# Substitutions in a minibinder against arsenate reductase

The target was arsenate reductase from *Abyssicoccus albus*.

Target sequence: MMLKVYELKSCSTCKKAIKTLDDHDIPYERIDIRENPPTMDVLTHVIGLDDVDLDQMLNKRGNSYKELGLKEKLSDMAMTDVLKLMASDGMLIKRPFVYDGEQASFGFKESEFTNKWLNQ

Starting minibinder: ESPEEYIIRQKRRLDKLEKLLIEIRKAYREEKKKGEVDKITVQLLRSLENVYNREKRKLEEFIREERRRQ

The predicted pose of the binder on its target:
């Protein structure tokens, strides 16, 4: 399955991830995370992955996270309520979100990103 | 990763999904009792059921294939 990269064009971290994929000739599809957020099925599959937790998925620096007061509320919220928020607002999801149907990554740390997506 | 390690890892994933299913089913029942079910609750319930069932079938197929190779 082709990599899907959920991102924003203004996101510098996303640009670094895209450049890494381009430099290694890895095919991918760019998806605007605001206009076309990940589906509920994608989010539920990803949260079920062994190496993913809710904390990794959340954009804690974003306005949506701050305006909802999630820093204070998150520990008392049911995980399904948080999933509903992420499905309703793609800006709550940490960028870039990269997904191939089996694995996922959030954000960009070069060594971790290359190990997951380039050594397959 | 050995077939045994893979099976253990997938069972942990299924357990995680099952706990979420229990959570959302409870939310659905509570909303139905109030006479007003949120569309997002229904969407999440269907999604979790679909993902759980798909991953369970994949693991069952993997186990079946591993037994055939032995």
């Amino acid at each position: 399955m082709m990599l899907k990269v959920y991102e924003l064009k203004s996101c510098s971290t996303c640009k670094k991830a895209i450049k890494t994929l381009d430099d290694h000739d890895i095919p991918y599809e760019r998806i605007d995370i605001r206009e076309n957020p990940p589906t509920m099925d994608v989010l539920t599959h990803v949260i079920g992955l062994d190496d993913v937790d809710l904390d990794q998925m959340l954009n804690k620096r974003g306005n949506s996270y701050k305006e909802l007061g999630l820093k204070e509320k998150l520990s008392d919220m049911a995980m399904t309520d948080v999933l509903k928020l992420m499905a309703s607002d793609g800006m709550l999801i940490k960028r870039p979100f990269v997904y191939d149907g089996e694995q996922a990554s959030f954000g960009f740390k070069e060594s971790e990103f290359t190990n997951k997506w380039l050594n397959q | 990763e050995s077939p045994e390690e893979y099976i253990i890892r997938q069972k942990r994933r299924l357990d995680k999904l099952e706990k979420l299913l229990i959570e959302i089913r409870k939310a659905y029942r509570e909303e139905k009792k109030k006479g007003e079910v949120d569309k997002i609750t229904v969407q999440l319930l269907r999604s979790l059921e679909n993902v759980y069932n798909r991953e369970k079938r994949k693991l069952e197929e993997f186990i079946r294939e591993e037994r055939r190779r032995q």

All complexes were modeled, so the structures and binding outcomes are predictions rather than measurements.

## The middle of each binder helix

The first mutant, p.Leu48Asn, was predicted to weaken binding relative to the starting design, which remained the parent. Leu48, in the binder's second helix, had rested against target Thr44. Asparagine kept that contact, but its polar amide was probably a poor replacement for a hydrophobic side chain. Binder Glu23 also lost its contact with target Ala78 and its hydrogen bond to the Met79 backbone.

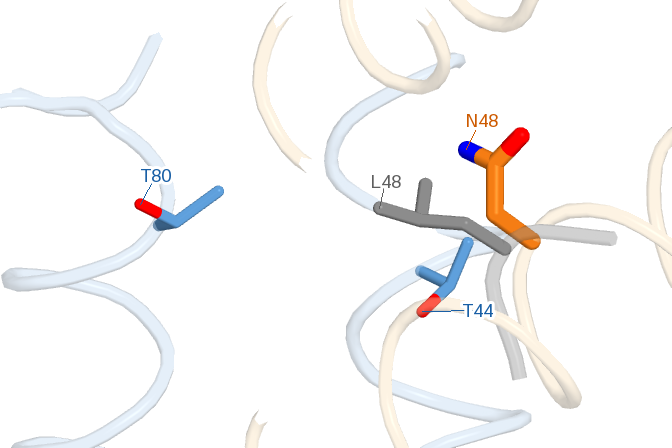
The p.Leu48Asn site near Thr44 and Thr80, with the old side chain in gray, the new one in orange and target residues in blue. Dashes in these pictures mark polar contacts in a single prediction; some don't hold up in repeat predictions, and the text doesn't count them.

The double substitution p.Gln43Glu/p.Leu45Lys was predicted to boost binding, and this mutant became the parent. On the second helix, glutamate touched target Met40 as glutamine had, while neither residue at position 45 engaged the target consistently. The contacts did not explain the gain, and neither substitution could be credited alone.

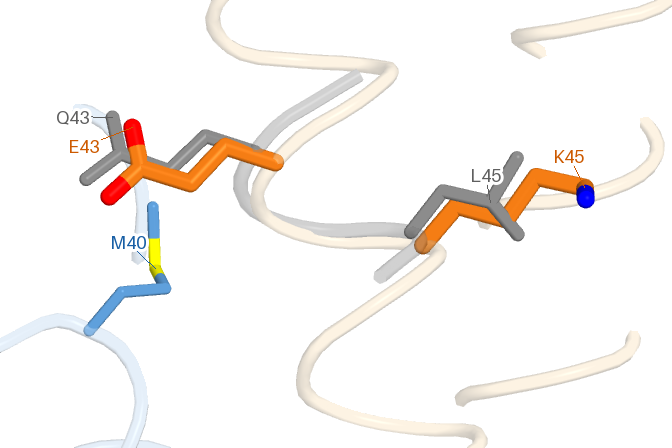
The p.Gln43Glu/p.Leu45Lys substitutions with target Met40.

In the first helix, p.Leu17Tyr was predicted to stabilize the complex and was carried forward. Leucine had lain against target Gly48. Tyrosine preserved this contact and added hydrogen bonds to the target backbone at Thr44 and His45, while binder Arg9 gained a salt bridge to target Asp50. A few neighboring contacts were lost, but a ring able to cover the glycine while offering a hydroxyl to the backbone plausibly suited this surface.

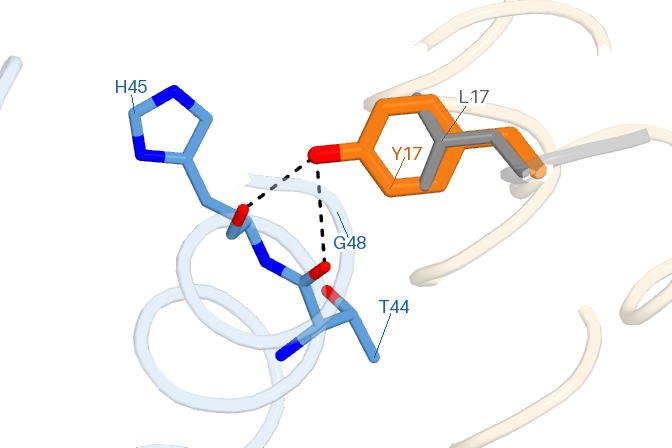
The p.Leu17Tyr site beside target Thr44, His45 and Gly48.

## The face toward target Met40 and Thr44

Together, p.Leu44Ile/p.Ser47Pro were predicted to diminish binding severely, and the parent was kept. In the parent's second helix, Leu44 had nestled among target Met40, Thr80, Leu83 and Lys84, while Ser47 had hydrogen-bonded to target Asp41, Thr44 and the Met40 backbone. The mutant could not be placed reliably on the target. Proline disrupts helices and isoleucine branches closer to the backbone than leucine, so either could have contributed.

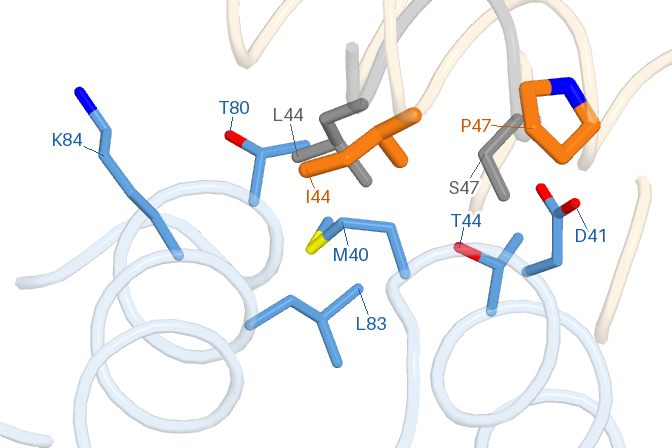
The p.Leu44Ile/p.Ser47Pro sites with target Met40, Asp41, Thr44, Thr80, Leu83 and Lys84.

Predicted binding was essentially unchanged by p.Ser47Ala, which was not retained. Alanine gave up serine's hydrogen bonds but still fitted against target Met40, Asp41 and Thr44. A small, helix-compatible residue apparently sufficed here.

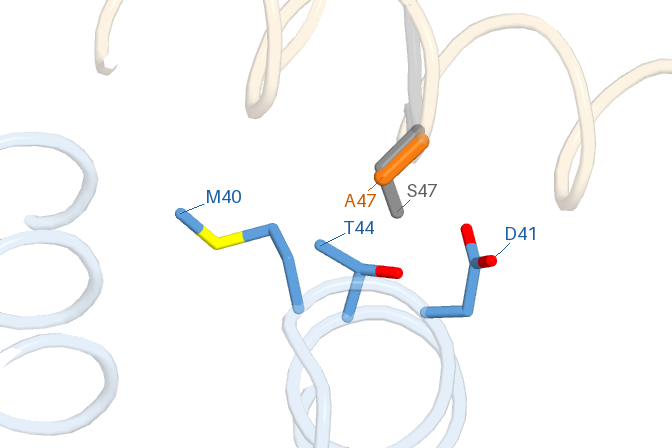
The p.Ser47Ala site facing target Met40, Asp41 and Thr44.

The next mutant, p.Leu48Val/p.Val51Ile, was predicted to bind about as well as the parent and did not replace it. Val48 maintained the contact with target Thr44. One turn along, Ile51 reached target Asp41 and Thr44 as well as His45, which valine had already touched, but binder Ser47 lost its hydrogen bond to Thr44. Compared with the earlier asparagine, this suggested that hydrophobicity mattered more than exact size at position 48, although Ile51 may have compensated.

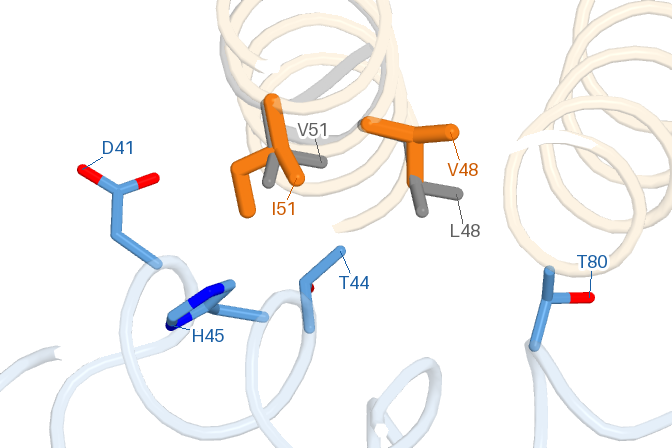
The p.Leu48Val/p.Val51Ile sites with target Asp41, Thr44, His45 and Thr80.

## Around target Asp50 and Thr80

With p.Lys16Arg/p.Glu23Arg, both in the first helix, the complex was predicted to be about as stable as before, so the parent stood. Lys16 had hydrogen-bonded to the target backbone at Ile47, Leu49 and Val52; arginine instead bonded to the Gly48 backbone and formed a salt bridge with Asp50. Arg23 leaned on target Ala78 and Thr80 but lacked glutamate's hydrogen bonds to Met79 and Thr80. Binder Arg46 also paired with target Asp41, so new interactions may have offset the losses.

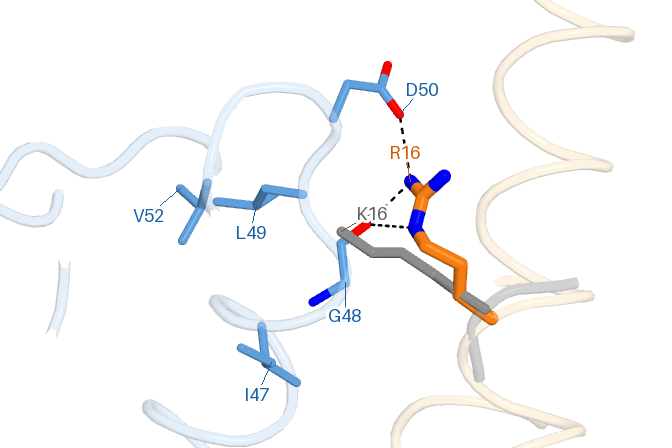
The p.Lys16Arg site with target Ile47, Gly48, Leu49, Asp50 and Val52.

On its own, p.Leu44Val was predicted to destabilize the complex greatly, and it was discarded. The shorter valine still touched target Met40 and Thr80 but no longer reached Leu83 or Lys84. Binder Glu23 also lost its hydrogen bonds to Thr80. Leucine's length and shape probably let it fill this largely nonpolar patch, a reading consistent with the earlier isoleucine-containing mutant.

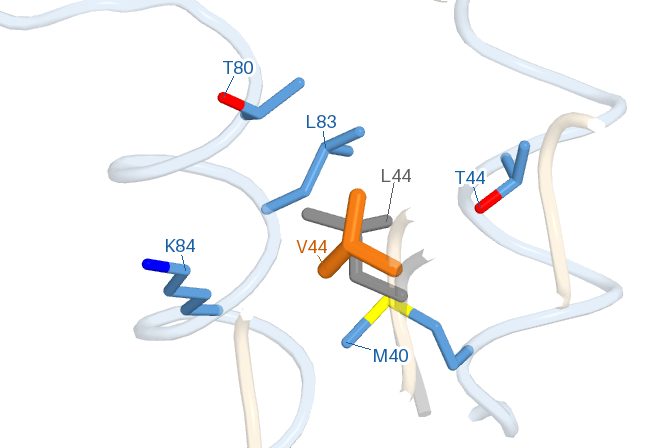
The p.Leu44Val site among target Met40, Thr44, Thr80, Leu83 and Lys84.

Near the start of the first helix, p.Arg9Lys made no appreciable difference to predicted binding and was set aside. Lysine stayed against target Asp50 without arginine's salt bridge. That pairing seemed dispensable, perhaps because binder Arg12 could also engage the aspartate.

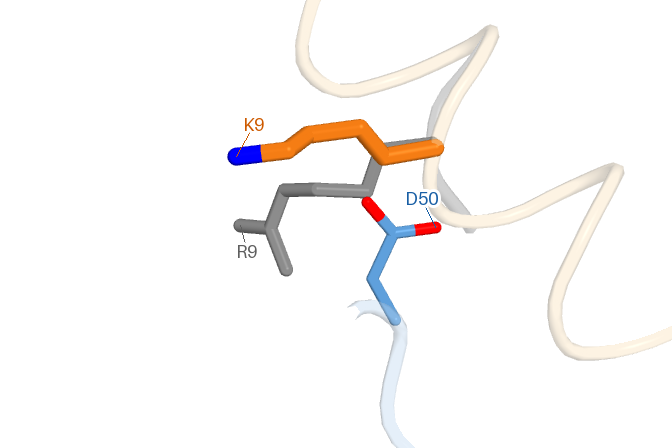
The p.Arg9Lys site next to target Asp50.

A large drop in binding was predicted for p.Leu20His, leaving the parent in place. Leu20, in the first helix, had contacted target Met79 and Thr80, whereas histidine retained only Met79. Binder Glu23 lost its hold on Thr80 too. Since the Arg23 mutant had tolerated losing those hydrogen bonds, the likelier cause was the poor fit of a flat, polar ring where leucine had been.

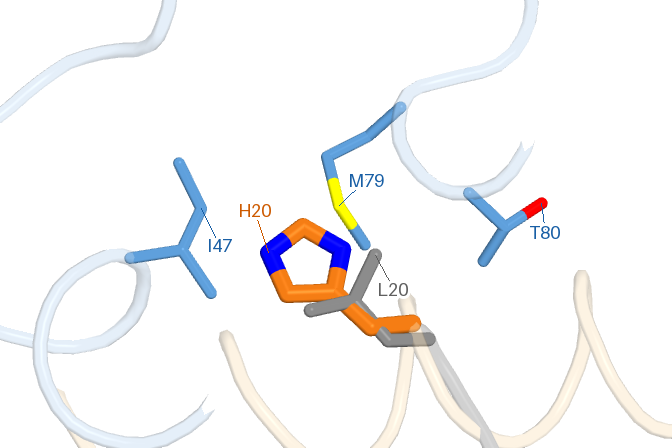
The p.Leu20His site with target Ile47, Met79 and Thr80.

## The margins of the interface

The p.Glu43Asp mutant was predicted to neither strengthen nor weaken binding and was not adopted. Both acidic side chains only grazed target Met40, so shortening this second-helix residue while keeping its charge probably disturbed little.

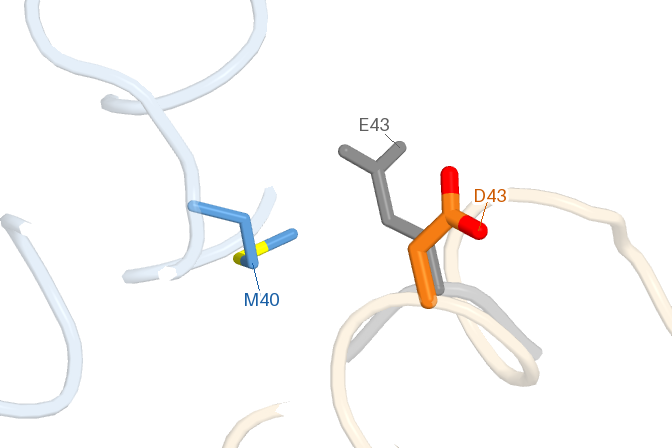
The p.Glu43Asp site near target Met40.

Back in the first helix, p.Arg13Ser was predicted to strengthen binding, giving a new parent. Arginine had hydrogen-bonded to target His45; serine bonded instead to the target backbone at Gly48 and Asp50. Binder Arg12 gained packing against Asp50 and binder Tyr17 against His45, although binder Arg9 lost its salt bridge. The small polar side chain may have let the helix settle more snugly against this target loop.

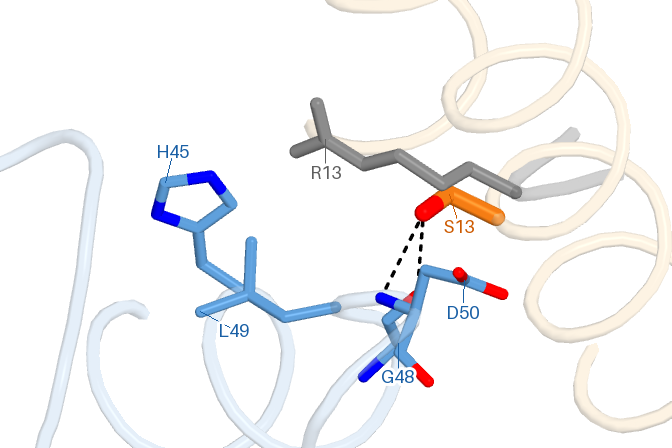
The p.Arg13Ser site with target His45, Gly48, Leu49 and Asp50.

At the neighboring position, p.Arg12Phe left predicted stability about the same and was not kept. Phenylalanine lay against target Asp50 but could not form arginine's salt bridge. Binder Arg9 regained its own bridge to Asp50, suggesting that the arginines could stand in for each other.

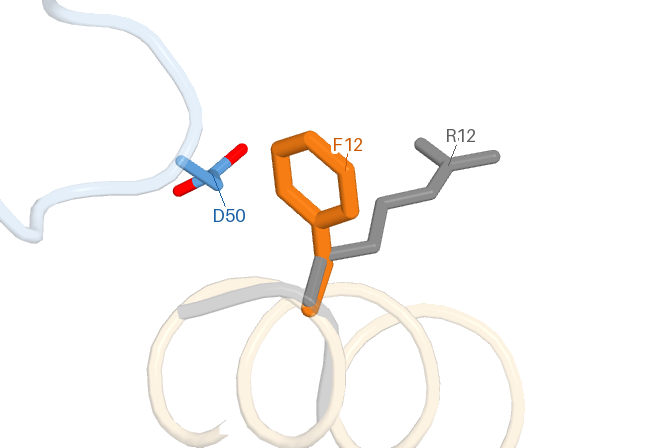
The p.Arg12Phe site beside target Asp50.

Tested in the Ser13 parent, p.Arg9Lys was predicted to have little effect on binding, and arginine stayed. Here both side chains simply touched target Asp50, so there was no salt bridge to lose.

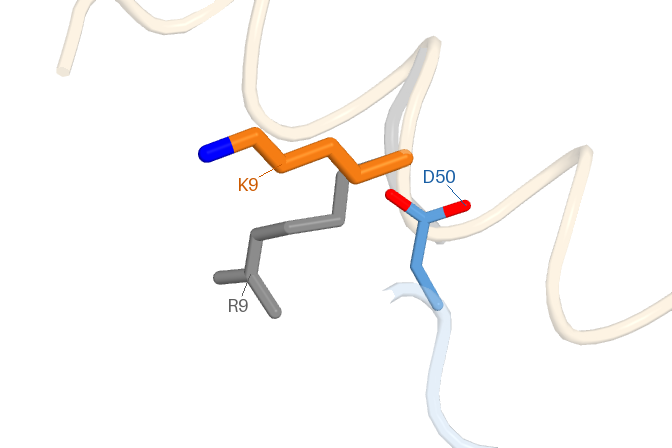
The p.Arg9Lys site and target Asp50.

Toward the end of the second helix, p.Phe62Ala was predicted to be neutral for binding and was not carried forward. Neither residue made a lasting contact with the target, which likely explained why removing the ring mattered so little.

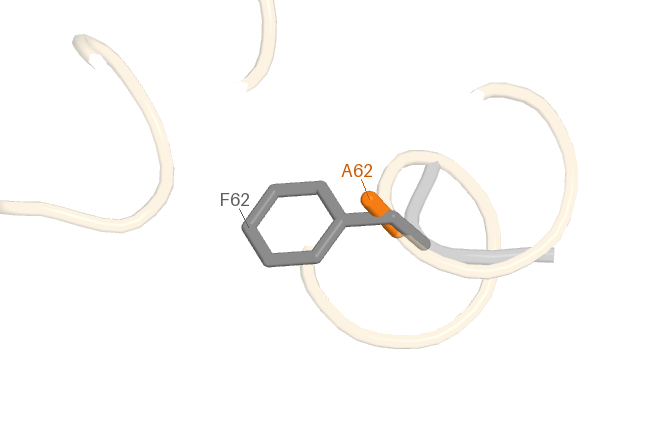
The p.Phe62Ala site, with no target residue close enough to be drawn.

## Target His45 and Glu102

Combining p.Tyr17Leu/p.Lys58His produced no clear change in predicted binding, and the parent was retained. Leu17 kept the contact with target Gly48 but lost tyrosine's packing and backbone hydrogen bond at His45. His58, in the second helix, lacked lysine's salt bridge to target Glu102. Meanwhile, binder Ser47 gained hydrogen bonds to the target backbone at Met40 and Asp41, possibly compensating. Tyrosine's earlier advantage may therefore have depended on the surrounding sequence.

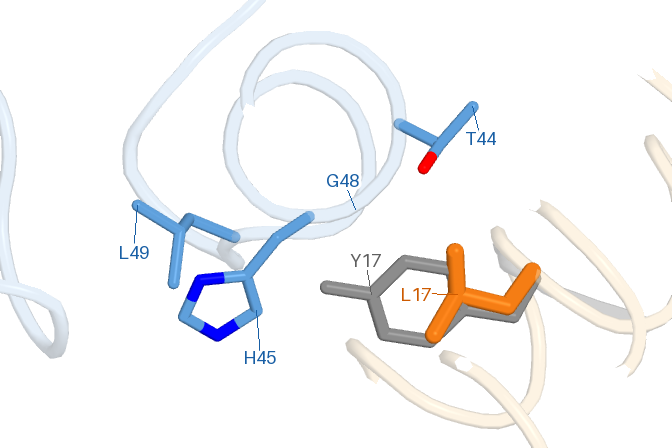
The p.Tyr17Leu site with target Thr44, His45, Gly48 and Leu49.

## What the predictions favored

The best design carried p.Arg13Ser/p.Leu17Tyr/p.Gln43Glu/p.Leu45Lys. It was predicted to bind far more strongly than the starting design, through a confidently modeled interface.

Best design: ESPEEYIIRQKRSLDKYEKLLIEIRKAYREEKKKGEVDKITVELKRSLENVYNREKRKLEEFIREERRRQ

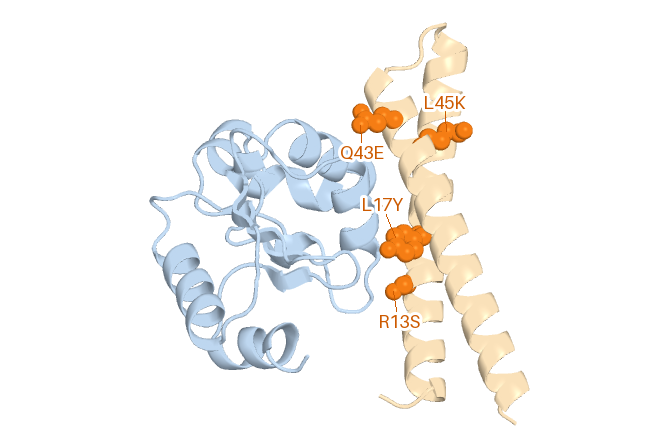
The whole final complex, with the target in pale blue, the binder in pale orange and side chains that differ from the start as orange spheres.

The predictions favored a hydrophobic center: binder Leu44 against target Met40, Thr80, Leu83 and Lys84, binder Leu20 against target Met79, and a nonpolar residue at binder position 48 against target Thr44. Beside this center, they favored hydrogen bonds to the target backbone from His45 to Asp50, supplied by a small serine at binder position 13 and, less decisively, tyrosine at 17. Serine or alanine suited binder position 47. The Glu43/Lys45 pair helped for reasons the contacts did not reveal.

Individual salt bridges to target Asp50 and Glu102 appeared replaceable, and binder Phe62 seemed unnecessary for binding. The changes to avoid, according to the models, were shortening binder Leu44, placing polar residues such as histidine at 20 or asparagine at 48, and combining isoleucine at 44 with a helix-breaking proline at 47.